A minibinder against an Aspergillus Cyanovirin-N domain-containing protein

The starting design was a 64-residue minibinder with two helices joined by a loop. It met its target, a Cyanovirin-N domain-containing protein from Aspergillus, mainly through the first helix and that loop. All structures and binding outcomes described here were computed rather than measured.

Target sequence: MKLHFALSLFTLAPIVWAADYLSTCSDCRLASSDPPNLSCACQTLDGSDRTTTINLNTCIINAGGILRQQRRGNFAGSCDSISYSANGDLKALCRNGVKDDSDNWITINLNDVLSNFDGNLGC

Starting design: NNYYYSLSPKKQTQYLAALTFKMILKEERKEAKARGEKPLDEQVPDITDEESDDYKAIAAALAA

Co-folded model of the target and the binder:
Amino acid sequence: MKLHFALSLFTLAPIVWAADYLSTCSDCRLASSDPPNLSCACQTLDGSDRTTTINLNTCIINAGGILRQQRRGNFAGSCDSISYSANGDLKALCRNGVKDDSDNWITINLNDVLSNFDGNLGC
Amino acid sequence: NNYYYSLSPKKQTQYLAALTFKMILKEERKEAKARGEKPLDEQVPDITDEESDDYKAIAAALAA
Repeated sequence: MKLHFALSLFTLAPIVWAADYLSTCSDCRLASSDPPNLSCACQTLDGSDRTTTINLNTCIINAGGILRQQRRGNFAGSCDSISYSANGDLKALCRNGVKDDSDNWITINLNDVLSNFDGNLGC
Repeated sequence: NNYYYSLSPKKQTQYLAALTFKMILKEERKEAKARGEKPLDEQVPDITDEESDDYKAIAAALAA
């Protein structure tokens, strides 16, 4: 029985990375844009709410004009004009590496990036 | 004791996710220190005691 639970833990880890912070967090707003701090009220395991703030540079990379999840990606180092919408969309104007001064508007939905870990936003 | 097994299946999944994230953050901090870098200023989940049976079971499973 314990061996099956250990194997299930390995199997469950990829499933848990489905992110989905919007299912248990509310009142999310961009508390600052430099650094890009997102603040939400998120449910804890015991059912209470906890205000939590995350620096999105710890979660997102600008890979040649494409935003994607990557820990310590520091996307804001090459993006500006960062904004957030209540549906989880993060929008930014990002360098794309095509030529000097080239940039483009990019949107990434944070519901594919952020998780609620017992009242703490994380990735 | 066996706090983990007292949780509903959905809460068990959430508990394991928080433990895994805490362990990832601890490893990143250890690696940053080894490189002489400042660790990230992140909130660490306060869900588990490192001496709890649940933490030890998860750590053992990850080491295998």

Along the binder's first helix, K11, Q14 and Y15 gathered around target L45. Binder A17, A18 and F21 lay against target F117, with F21 also reaching G122 and C123, while binder T20 and I24 rested on target W17. Farther along, binder E28 and E42 formed salt bridges with target R71, and binder E37 with target R72.

The first step was I24N, and its predicted effect was a large loss of target engagement. Isoleucine had covered part of target W17, whereas the variant could not be placed on the target with confidence. A polar amide was probably a poor substitute for a hydrocarbon beside an indole ring. The starting design remained the running best.

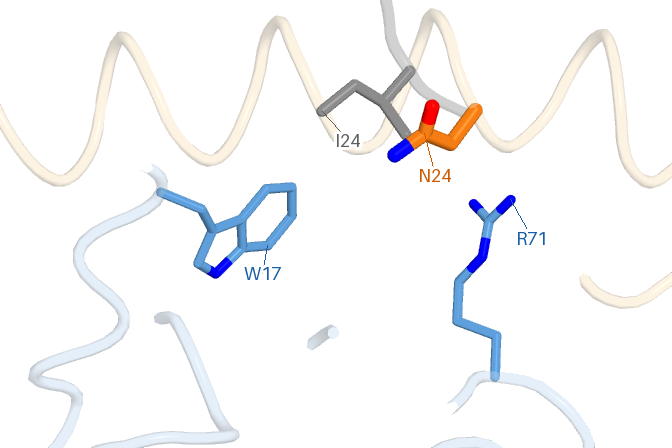
Binder change I24N near target W17 and R71, with the old side chain gray, the new one orange and the target's residues blue. The close-ups each come from a single predicted structure, whose polar contacts are dashed; the text follows the consensus of the predictions, so the two can differ.

The next step combined E28V, L40K, A61E and L62Y, and as a result predicted affinity fell steeply. No reliable binding arrangement emerged, and the set was discarded. Valine could not make the salt bridge from binder E28 to target R71, and lysine brought a positive charge where binder L40 had touched target T58 and R72. Either might have hurt, though neither could be separated from the changes at binder 61 and 62, which had made little or no contact.

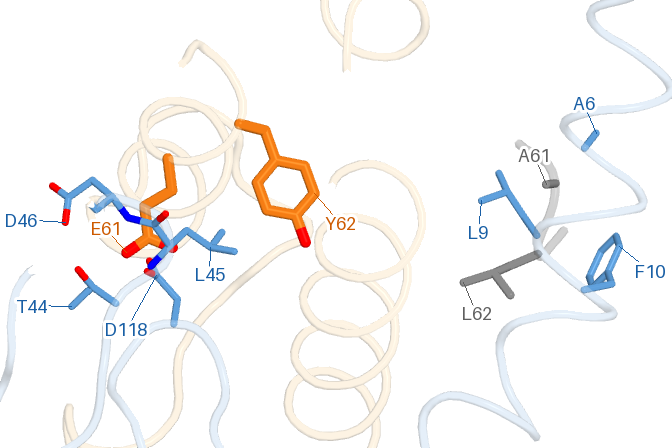
Binder changes A61E and L62Y, laid onto the earlier design's pose, with target residues including A6, L9 and F10.

It seemed from the model that L40A alone was inconsequential for binding. Alanine gave up the leucine's contact with target T58 and only grazed R72, so a large side chain at this loop position appeared dispensable. The running best was unchanged.

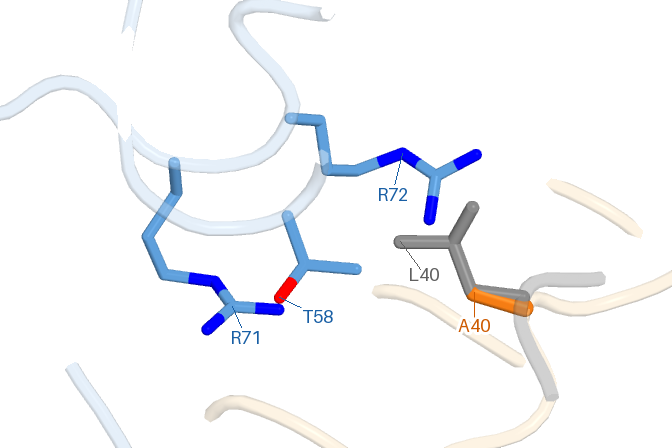
Binder change L40A with target T58, R71 and R72.

Should K11M, Y15F and L62M be made together, the model indicated, recognition of the target would deteriorate sharply. Binder K11 had hydrogen-bonded to the backbone of target L45, and binder Y15 had leaned on the same residue. The variant had no dependable placement and was dropped. Losing the lysine's amino group was a plausible cause, but the tyrosine's hydroxyl and the leucine at 62 disappeared with it.

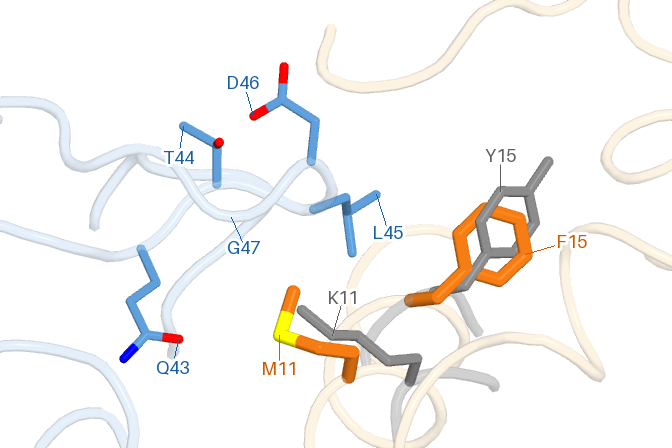
Binder changes K11M and Y15F beside the target stretch from Q43 to G47, including L45.

According to the prediction, E28D made the binder far worse at holding the target. Glutamate had both lain against target R71 and paired with its charge; with aspartate, the model found no convincing complex. Aspartate keeps the charge but is one methylene shorter and less suited to a helix, so reach or helix stability probably mattered as well. Glutamate stayed.

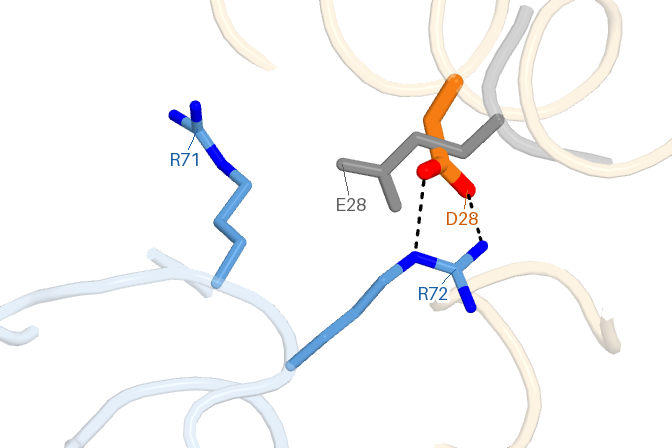
Binder change E28D with target R71 and R72.

A61L was likely neutral for binding, relative to the running best. The alanine, on the binder's second helix, had just brushed target L9, and the larger leucine found no lasting partner. The extra bulk added nothing to the interface and was not adopted.

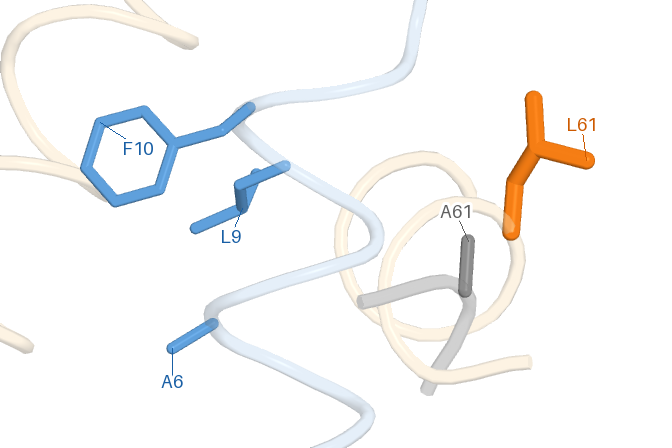
Binder change A61L with target A6, L9 and F10.

The joint effect of Q14L, E42D and I47V was a large drop in predicted engagement. All three altered binder residues that touched the target: Q14 at L45, E42 at T58 and R71, and I47 at D118. Shortening the acid might have strained its salt bridge with R71, but the variant's position was too uncertain to tell, and all three changes were set aside.

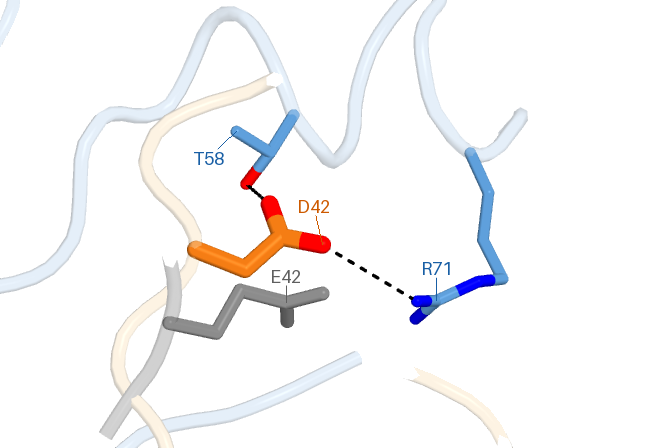
Binder change E42D with target T58 and R71.

As a result of T13I, L40A and D54E, predicted affinity increased. On the binder, the new I13 lightly touched target V16, A40 kept a faint contact with target T58, and position 54 stayed clear of the target. Binder Q43 also settled against target T52. Since L40A alone had been neutral, the gain probably involved the other changes or the combination. This variant became the running best.

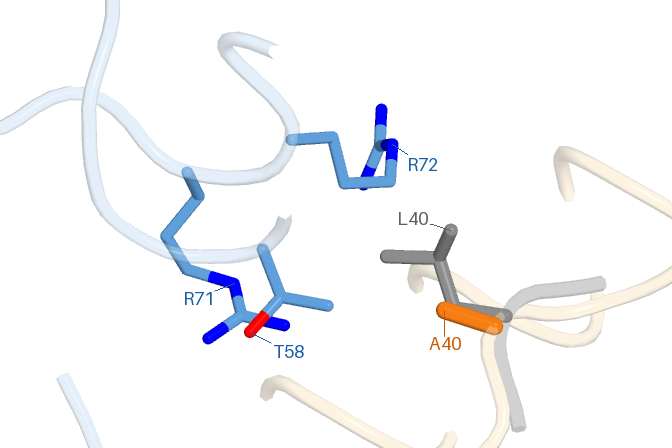
Binder change L40A with target T58, R71 and R72.

Q43D seemed, in the model, to make little difference to binding. Glutamine had hydrogen-bonded to target T52 and touched T52 and N120. Aspartate instead formed a salt bridge with target R50 as the binder shifted. One polar interaction apparently paid for the other, and the running best kept its glutamine.

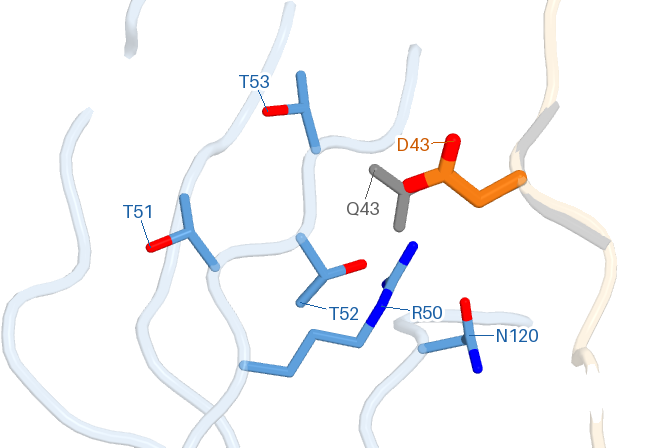
Binder change Q43D with target R50, T52 and N120 among the residues drawn.

With S52M, recognition of the target was expected to improve greatly. The serine, on the binder's second helix, had made no regular contact, and methionine only skimmed target L7. The binder repositioned, bringing its V44 against target N120 and taking its Q43 away from target T52. So light a touch hardly explained the gain; methionine may also have steadied the helix or favored the new placement. S52M joined the running best.

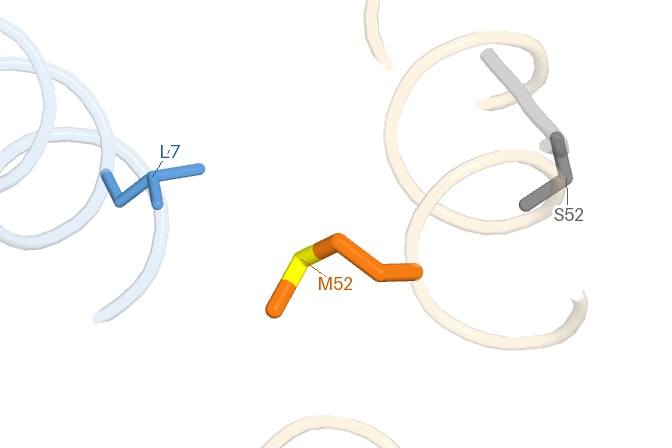
Binder change S52M near target L7, with the old binder laid onto the new pose.

According to the prediction, A18L, D41L and E42S made the binder worse at holding the target. Leucine at 18 reached target D118 as well as F117, leucine at 41 traded target N55 for I54, and serine at 42 lost the contact with target T58 and the salt bridge to R71. The binder moved, and its F21 left target C123. Added bulk at 18 may have disturbed a close fit, though the loop also lost two acids. None of these changes was kept.

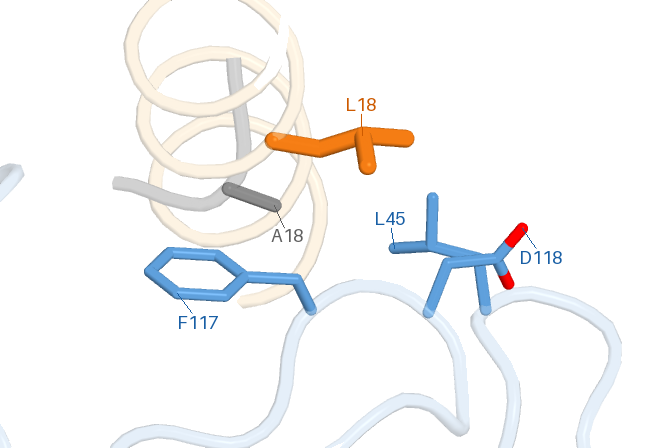
Binder change A18L with target L45, F117 and D118.

I24V, E28G and R35H were likely detrimental to binding as a group. By now binder I24 only brushed target R71, and valine did the same. Histidine removed the like-charge approach of binder R35 to target R72, but glycine gave up the salt bridge to target R71 and most of the contact with both arginines. The binder shifted. Losing E28 was the most plausible cause, given the earlier result with aspartate, and the running best stood.

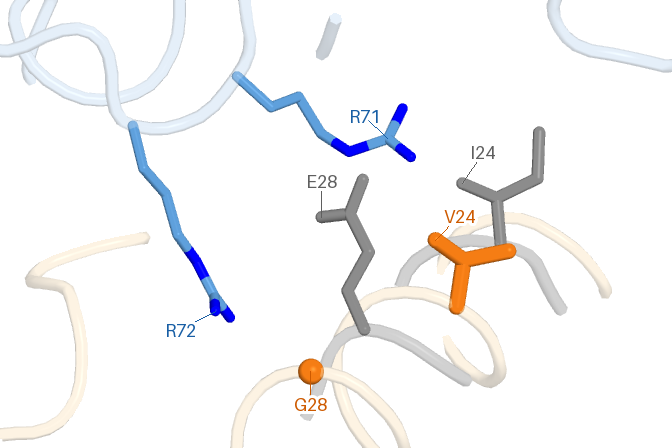
Binder changes E28G and I24V with target R71 and R72.

The computed effect of Y3F, Q14I, A18S and A59Y was a large reduction in engagement. In a shifted complex, binder I14 still met target L45 and binder S18 still met target F117. Position 3 lost a faint contact with target L45 and D46, and position 59 moved from target F10 to L12. A hydroxyl against F117 may have been unfavorable, but the contacts did not account for so large a loss. The variant was abandoned.

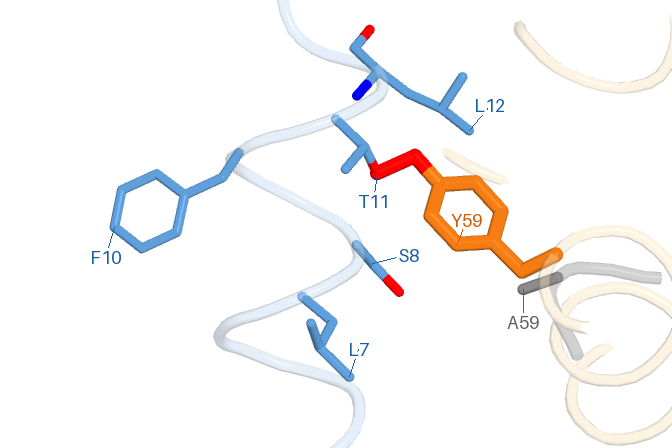
Binder change A59Y with target residues including F10 and L12.

After K38E, predicted affinity held. Neither lysine nor glutamate at this loop position made a persistent contact with the target, which probably explained why a charge reversal mattered so little. The lysine stayed.

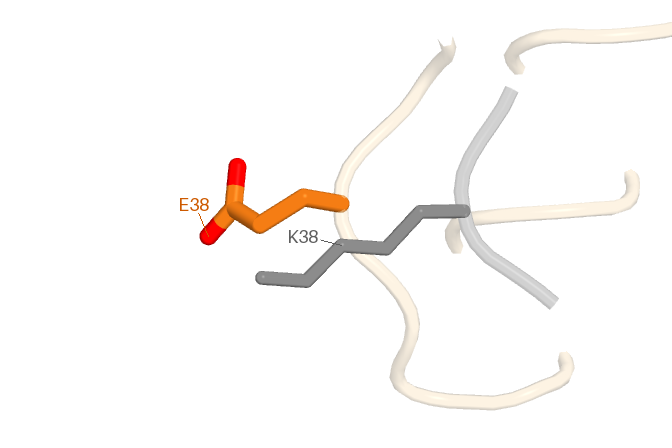
Binder change K38E, with no target residue close enough to be drawn.

It seemed that F21Y, A34E, V44A and A59T, placed together in the running best, were favorable to predicted binding. Tyrosine preserved the aromatic contact with target F117, G122 and C123. Binder 34 remained off the interface, while 44 and 59 let go of target N120 and F10. As the binder resettled, its A40 backbone hydrogen-bonded to target N55, its D41 bonded to that residue's backbone, and its Q43 met target T53. These gains may have outweighed the loss of close packing by binder K11, E28 and E42 against target L45, R71 and T58, respectively. No single change could be credited, and all four entered the running best.

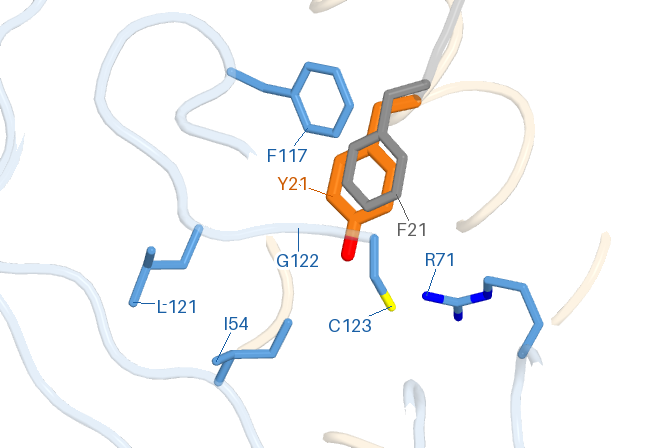
Binder change F21Y with target residues including F117, G122 and C123.

With A17V, recognition of the target was predicted to deteriorate. Valine touched target W17 and F117 just as alanine had, and contacts even appeared elsewhere, including a hydrogen bond from binder Y21 to target R71. The contacts therefore did not explain the loss. A branched side chain may have fitted poorly against the two rings or weakened the helix. Alanine was retained.

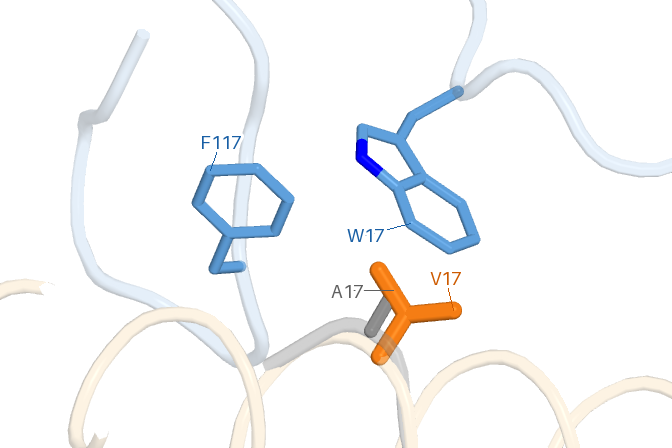
Binder change A17V with target W17 and F117.

According to the prediction, M23S, I24E and E31D left the binder far worse at holding the target. Neither M23 nor I24 of the binder had been in regular contact by this stage, and its E31 had only grazed target R72, a touch that aspartate lost. The new E24 formed a salt bridge with target R71, but the binder shifted and its E28 lost both contact and charge pairing with target R72. Replacing two hydrophobic helix residues may also have loosened the binder's own structure. The changes were rejected.

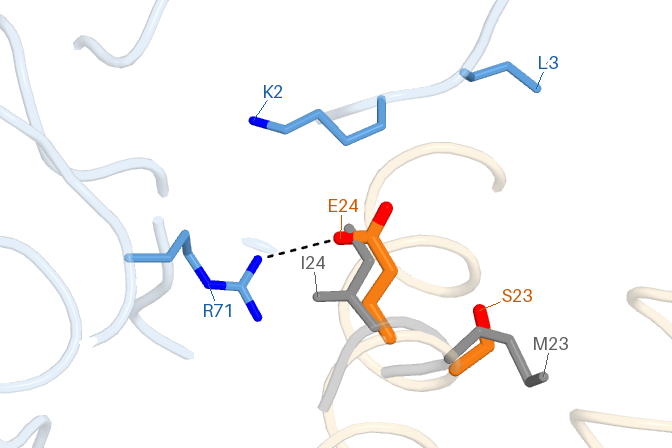
Binder changes I24E and M23S with target K2, L3 and R71.

The best design overall carried T13I, F21Y, A34E, L40A, V44A, S52M, D54E and A59T. It was predicted to bind far better than the starting design, and its interface was modelled with confidence.

Final design: NNYYYSLSPKKQIQYLAALTYKMILKEERKEAKERGEKPADEQAPDITDEEMDEYKAITAALAA

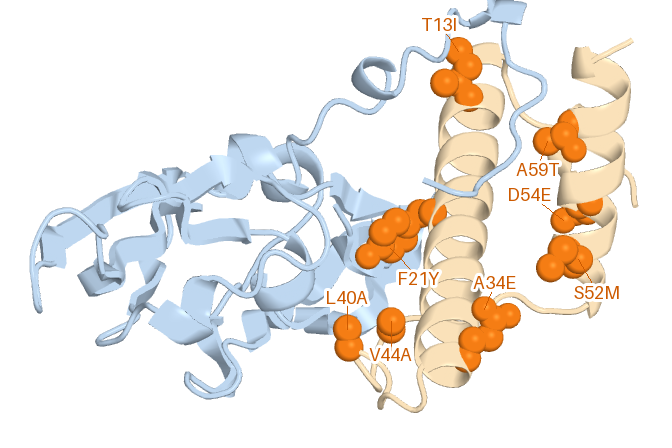
The whole final complex, with the target pale blue, the binder pale orange and the side chains that differ from the start as orange spheres.

For this target, the predictions favor a helix that presents small side chains at binder 17 and 18 to target W17 and F117, followed by an aromatic ring at 21 over target F117, G122 and C123. Binder K11, Q14 and Y15 are best kept around target L45, although they were only varied in groups. Target R71 and R72 call for a full-length glutamate at binder 28. In the loop, the favored design uses A40 and D41 to hydrogen-bond with target N55, and Q43 and P45 to meet target T53 and N120. Methionine at binder 52 and isoleucine at 24 are also favored, despite having little direct contact in the later models.

The predictions argue against shortening or removing the acid at 28, putting a polar residue at 24, or enlarging 17 to valine, and less certainly against replacing the alanine at 18. They give no reason to add bulk at 61 or reverse the charge at 38, and a new salt bridge brought no predicted benefit where it came at the expense of existing contacts.